# Designing a minibinder against a 2Fe-2S ferredoxin-type protein

The target was a 2Fe-2S ferredoxin-type domain-containing protein from Gammaproteobacteria.

Target sequence: MRFAESGIAASVALGSNLNEAALEVGVHIPKVCGIGICGACRVQLVSGSVNMMHNGGISDEEIAKGYVLSCCSEVTGDLEVEC

Starting binder sequence: SESEMVERIREAIKKFDPEDARRAIKKLDEMAEEAAGVESADDFERFQNSEAFKEFLRLAAELFKKNGPNSKKAGELRDAMMDLFMSIERRAHN

The two are predicted to dock like this:
């Protein structure tokens, strides 16, 4: 897993929560509701994908642009985040 | 200001069904009162677990579900909520 803006790279277990994984390596992504409603945890993927379960906090258009809600996203493989 | 962000949320909610909007605005006002006291990470954690915050979120999720998260009014409400919550979170983080 790689954070493009901070330049941090880390190994993360598959199925890990993306927001928590970022925090563990010193990358701050806001988290407010934690359940995919408020949108505060939104980040953009440079590459890769996640398993995301949200409750209306993101639109299909945003998903098509590579946005994910990190608080309710599970790592499914290698990815790079615009953070 | 955060009071302006709360007003933006209120105006976005008013575009929904009048009954749903009335309930959500009541909870918005209750949540905003709780949010005004957030100054630290410990305060923020208490806010995240507060009934006022949880109830507002539940009503917002219901609005998204009934109207579709892809609708323009859902997007406007979501954007307004995100601005306020990010401001509170930043304030709590110093």
């Amino acid at each position: 897993m790689r954070f493009a803006e901070s330049g941090i790279a880390a190994s993360v277990a598959l199925g890990s929560n993306l927001n928590e994984a970022a925090l563990e390596v010193g990358v701050h992504i806001p988290k407010v509701c934690g359940i995919g409603i408020c949108g505060a945890c939104r980040v953009q993927l440079v590459s890769g994908s996640v398993n995301m379960m949200h409750n209306g906090g993101i639109s299909d258009e945003e998903i098509a642009k590579g946005y994910v809600l990190s608080c309710c996203s599970e790592v499914t493989g290698d990815l790079e985040v615009e953070c | 200001s955060e009071s302006e962000m709360v007003e933006r949320i209120r105006e976005a909610i008013k575009k929904f069904d009048p009954e749903d909007a009335r309930r959500a605005i009541k909870k918005l006002d209750e949540m905003a009162e709780e949010a005004a006291g957030v100054e630290s990470a410990d305060d923020f954690e208490r806010f995240q677990n507060s009934e006022a915050f949880k109830e507002f979120l539940r009503l917002a999720a219901e609005l998204f579900k009934k109207n579709g998260p892809n609708s323009k009014k859902a997007g406007e409400l979501r954007d307004a909520m995100m601005d306020l919550f990010m401001s509170i979170e930043r304030r709590a983080h110093n």

None of these binders was made or assayed, so every structure and binding effect described here is a prediction.

## Helix 4 and the target's I37

Trial 1 changed F to Q at position 64, in the binder's helix 4, and was disfavored by the calculation. F64 had rested against the target's loop residues I37 and G56, whereas glutamine only grazed them and G57. A flexible polar side chain was probably a poor replacement for the broad aromatic face.

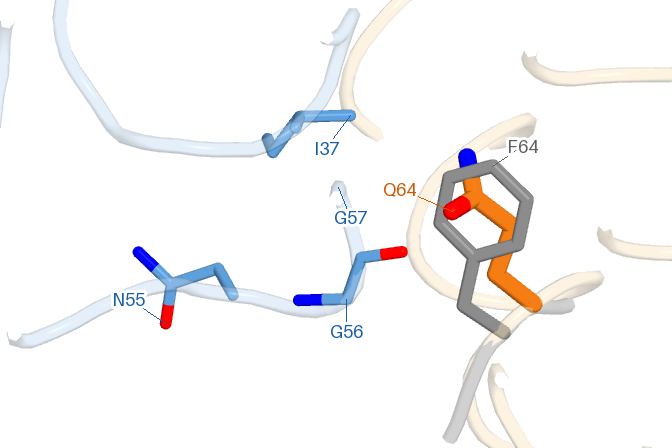
F to Q at position 64, with the old side chain in gray, the new one in orange, and target residues I37, N55, G56 and G57 in blue. Here and below, any dashes link polar atoms that lie close in one sampled model; the text counts only contacts that most of the models share.

Trial 2, F to H at position 64, was also disfavored. Histidine kept the contact with the target's G56 but lost I37, suggesting that a smaller, more polar ring covered this patch less well. The starting design remained the parent sequence, the one on which new substitutions were made.

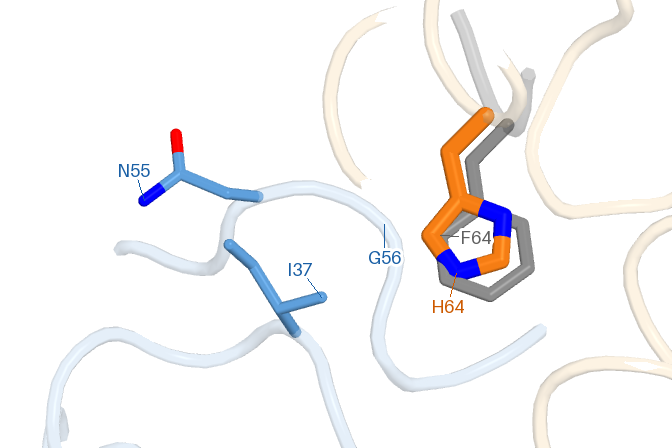
F to H at position 64, beside target residues I37, N55 and G56.

## Helix 5, between the target's E62 and H28

In trial 3, the calculation favored M to R at position 82, in helix 5. Methionine had lain against the target's G39 and A40. Arginine kept G39, traded A40 for R42 and formed a salt bridge with the target's E62. That pairing plausibly outweighed both the nearby positive charge of R42 and a lost contact between binder P69 and target G56. R82 joined the parent sequence.

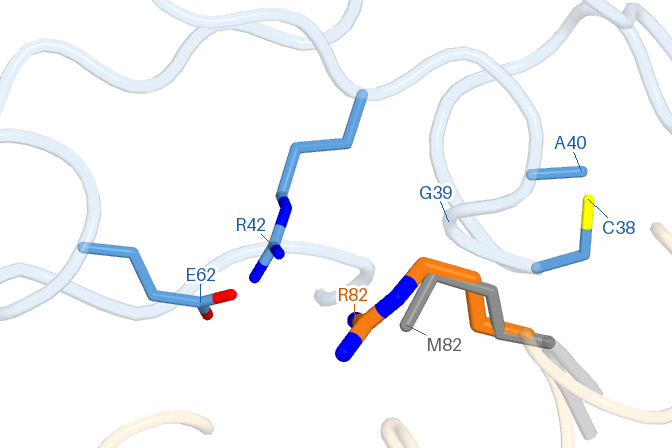
M to R at position 82, with target residues G39, A40, R42 and E62.

Trial 4 changed E to D at position 89, farther along helix 5, and made little difference. The shorter acid still hydrogen-bonded to the target's H28 and touched P30, so the contact it gave up, with V32, appeared dispensable. The parent sequence kept E89.

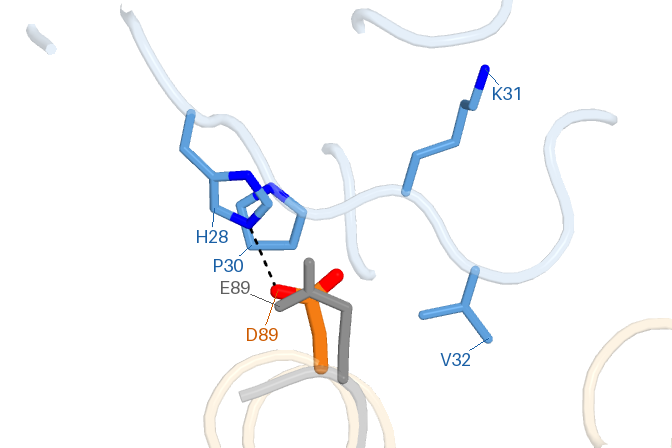
E to D at position 89, with target residues H28, P30, K31 and V32.

R to Q at position 82, in trial 5, was disfavored. Glutamine hydrogen-bonded to the backbone of the target's G39, and binder P69 regained target G56, but the contacts with R42 and E62 were gone. This supported the idea that arginine's value lay in its charge and reach.

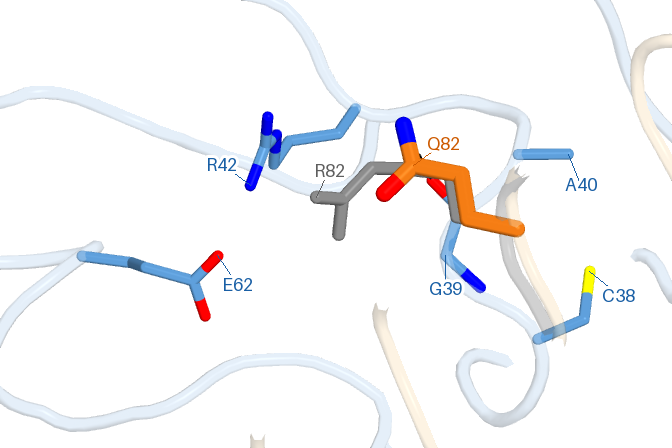
R to Q at position 82, near target residues G39, R42 and E62.

## The target loops around V32 and G57

Trial 6 combined Q to V at position 48, in helix 3, with N to D at position 70, in the loop after helix 4. The calculation was indifferent to the pair. Valine replaced a hydrogen bond to the backbone of the target's V32 with nonpolar contact. Aspartate kept a hydrogen bond to the backbone of the target's D60 and gained contact with S59, but it now faced D60's like charge instead of bonding to that side chain. Gains and losses may have canceled, and neither substitution was kept.

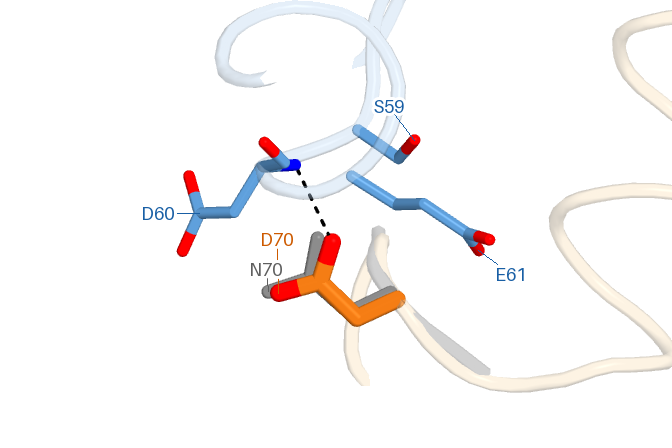
N to D at position 70, with target residues S59, D60 and E61.

Trial 7 changed R to E at position 78, in helix 5, and the calculation disfavored it. In the parent sequence, R78 hydrogen-bonded to the backbone of the target's G56, lay along G57 and I58, and formed a salt bridge with E62. Glutamate retained G57 and I58 but lost both polar interactions and put a negative charge beside E62, making repulsion a likely cost.

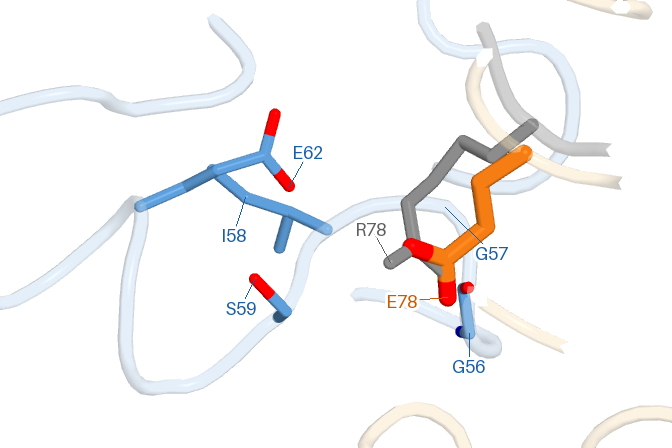
R to E at position 78, with target residues G56, G57, I58 and E62.

F to Y at position 53, in helix 4, was disfavored in trial 8. Phenylalanine had nestled against the target's V32 and C33. Tyrosine hydrogen-bonded to the backbone of both but lost the close packing with C33. A hydroxyl must shed water to enter an interface, and the new bonds may not have repaid that cost.

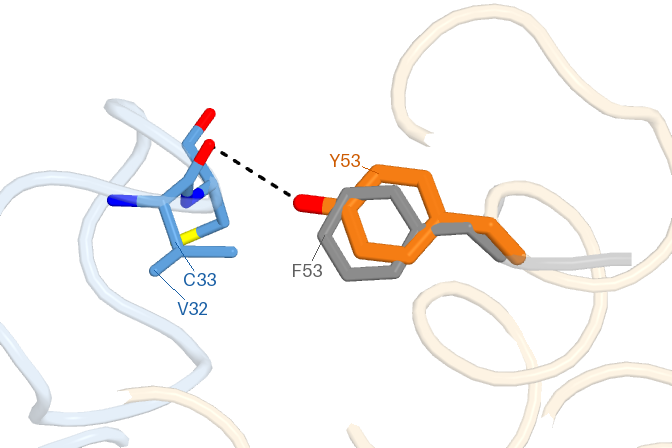
F to Y at position 53, beside target residues V32 and C33.

Trial 9, R to N at position 78, was neither favored nor disfavored. Asparagine gave up the target's G56, I58 and E62 but hydrogen-bonded to the backbone of I37 and G57. Either these bonds compensated, or arginine's contacts had been worth little. The parent sequence stayed as it was.

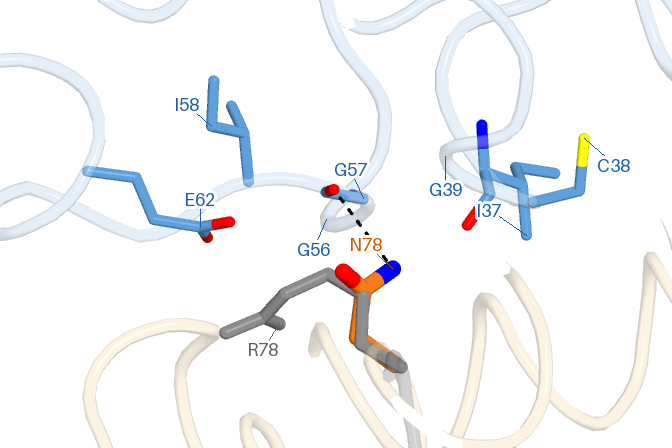
R to N at position 78, with target residues I37, G56, G57, I58 and E62.

## Helices 4 and 5 around the target's C33 and C38

Trial 10 paired F to L at position 53 with R to Q at position 82 and was disfavored. Leucine lost the target's C33 and only brushed V32, while glutamine again lacked the salt bridge to E62. Since Q82 had been disfavored alone, leucine's share of the result was unclear.

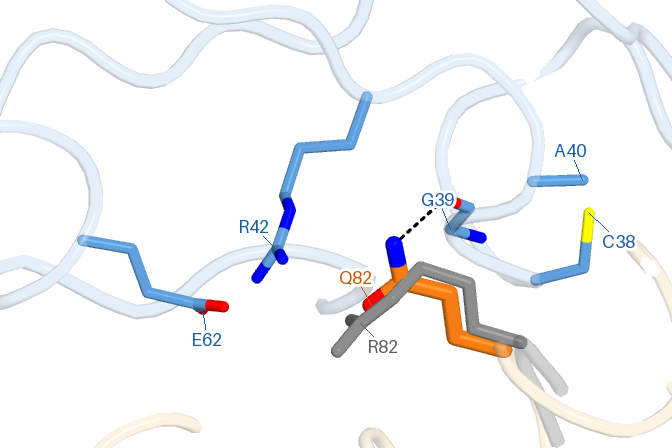
R to Q at position 82, with target residues C38, G39, A40, R42 and E62.

In trial 11, L to N at position 57 and F to W at position 85 were together strongly disfavored. L57, in helix 4, had covered the target's C33 and I37, and F85, in helix 5, had covered V32 and C38. The variant could not be placed reliably on the target, so its contacts offered no explanation. Added polarity, added bulk or both may have disrupted this hydrophobic patch.

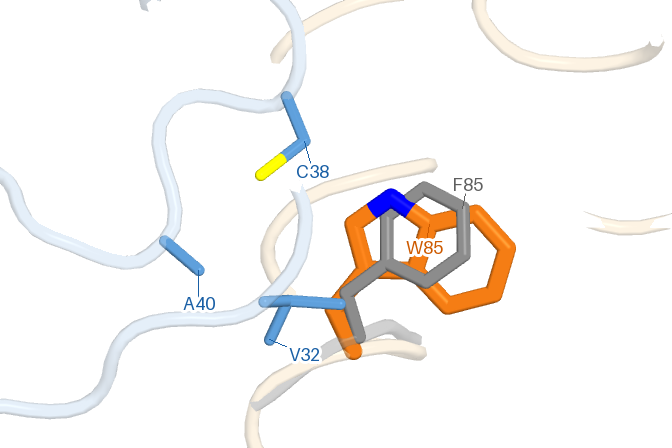
F to W at position 85, with target residues V32, C38 and A40.

Trial 12 changed R to G at position 78 and came out about level with the parent sequence, which kept R78. Glycine lost arginine's contacts and only skimmed the target's C38, while binder P69 returned to target G56. Because removing the side chain was tolerated, the earlier glutamate had probably suffered more from its charge than from the missing bonds.

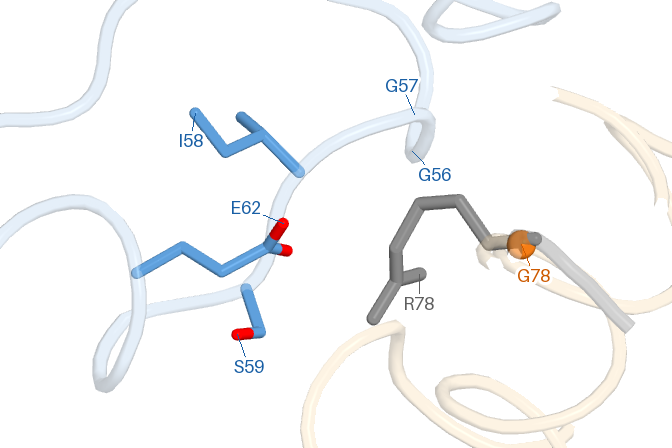
R to G at position 78, with target residues G56, G57, I58 and E62.

L to M at position 57, in trial 13, was favored by the calculation. Methionine preserved leucine's contacts with the target's C33 and I37 and also reached C38. Its longer, unbranched side chain presumably followed the loop's surface more closely while staying nonpolar. M57 joined R82 in the parent sequence.

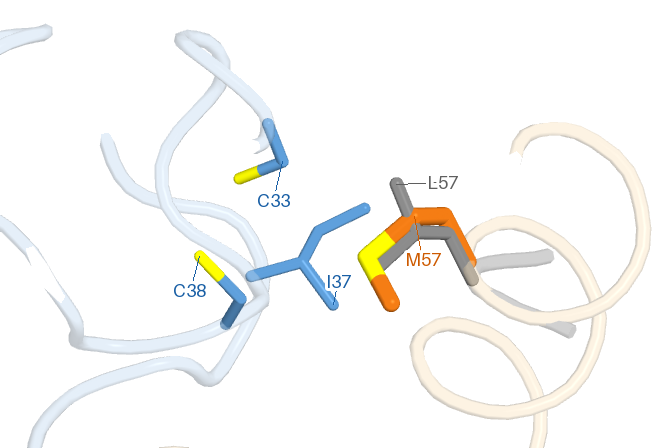
L to M at position 57, with target residues C33, I37 and C38.

## The charged residues of helix 5

Trial 14 combined R to K at position 78 with E to Q at position 89, and the calculation disfavored it by a wide margin. Lysine kept the salt bridge to the target's E62 but lost G56 and S59. Glutamine let go of the target's H28, P30 and V32, bonding instead to the backbone of K31. Binder M57 and M81 also lost contact with target C38. Given the earlier tolerance at position 78, losing the acid at 89 was a plausible cause, though neither substitution was tried alone.

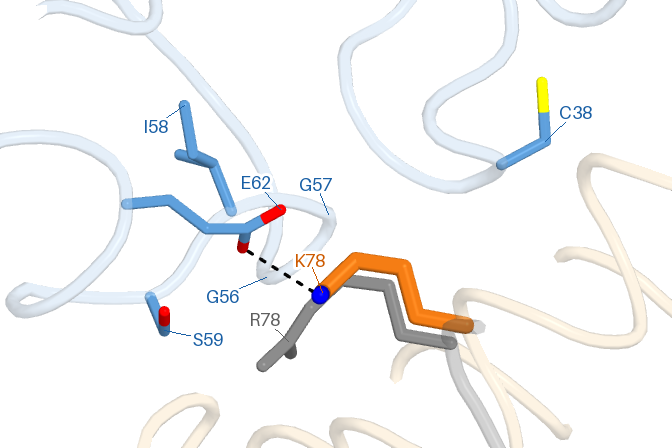
R to K at position 78, with target residues C38, G56, S59 and E62.

Trial 15, R to E at position 78 with E to V at position 89, was heavily disfavored too. No dependable bound arrangement emerged, so the new contacts were unknown. E78 had already been disfavored alone, and valine's side chain could not have replaced the hydrogen bond to the target's H28, so both may have contributed.

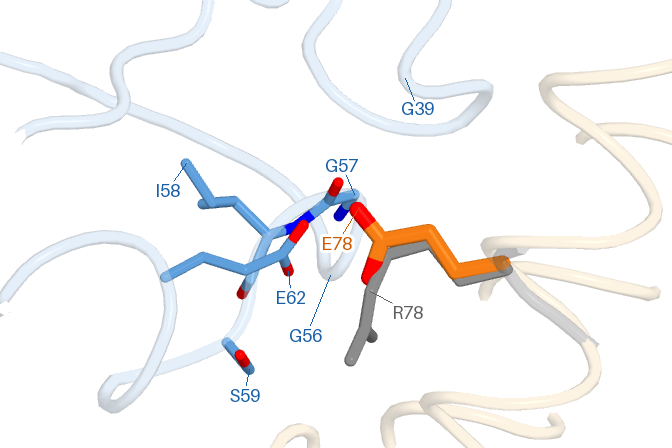
R to E at position 78, with the variant overlaid on the parent sequence's pose near target residues G56, G57, I58 and E62.

## The edges near the target's D60 and K31

Trial 16 changed F to Y at position 64 and P to K at position 69, in the loop after helix 4. The calculation favored the pair. Tyrosine stayed against the target's G56 but lost I37. Where proline had touched only G56, lysine also reached the target's H54, hydrogen-bonded to the backbone of I58 and formed a salt bridge with D60. These additions might explain the gain, but the substitutions were never separated. Both entered the parent sequence.

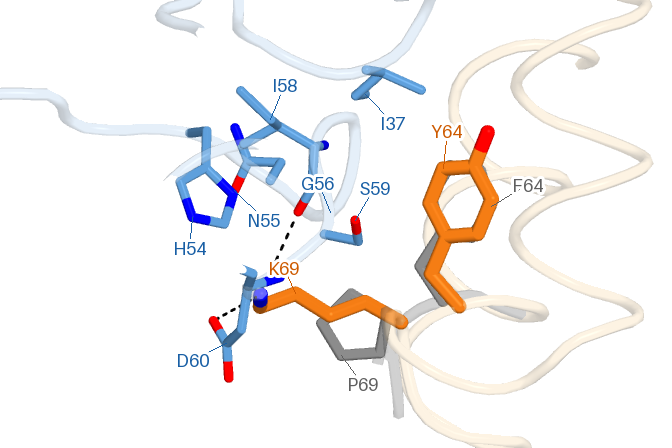
P to K at position 69 and F to Y at position 64, with target residues I37, H54, G56, I58 and D60.

In trial 17, F to L at position 44, in helix 3, together with E to D at position 89 was favored, and both were kept. Leucine only grazed the target's K31 and V32, while binder F47 and Q48 settled against V32, which F44 had covered. Aspartate held the target's H28 and P30, gave up V32 and bonded to the backbone of K31. Elsewhere, binder R82 gained a backbone-to-backbone hydrogen bond with target C38, and binder K69 lost its bond to target I58. D89 alone had been neutral in an earlier parent sequence, so the gain may have depended on L44 or on the combination.

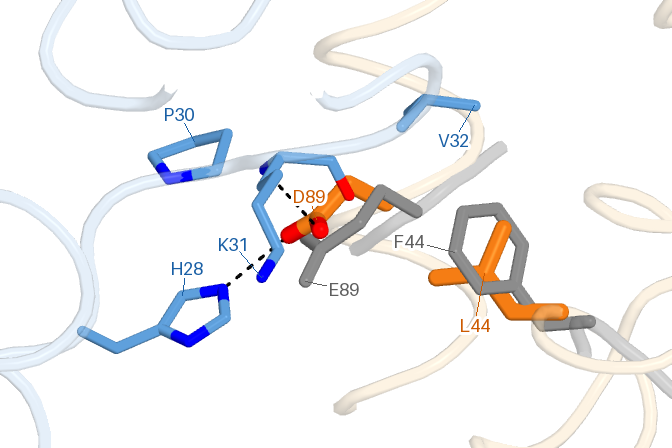
E to D at position 89 and F to L at position 44, with target residues H28, P30, K31 and V32.

## The interface as a whole

Trial 17 gave the best design, which carried L44, M57, Y64, K69, R82 and D89. The calculation strongly favored it over the start and modelled its interface with confidence.

Final binder sequence: SESEMVERIREAIKKFDPEDARRAIKKLDEMAEEAAGVESADDLERFQNSEAFKEFMRLAAELYKKNGKNSKKAGELRDAMRDLFMSIDRRAHN

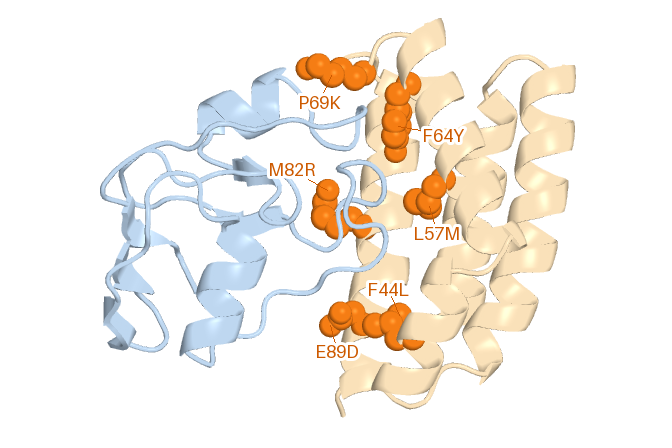
The final complex, with the target in pale blue, the binder in pale orange and side chains that differ from the start as orange spheres.

The predictions favored a nonpolar center over the target's V32, C33, I37 and C38. The binder supplied it with phenylalanines at 47, 53 and 85, alanine at 61 and methionines at 57 and 81, though only position 53 and position 57 were probed with single substitutions. Around that center, the favored designs offered positive charges to the target's acids: R82 to E62, and K69, introduced alongside Y64, to D60. They also kept an acid at 89, either glutamate or aspartate, within bonding reach of the target's H28.

Binder position 78 was forgiving despite its extensive contacts, accepting asparagine or glycine. The predictions argued against glutamate there, glutamine at 82, tyrosine at 53, and glutamine or histidine at 64. They argued most strongly against the paired substitutions that removed the acid at 89 or brought both polarity and bulk into the hydrophobic center.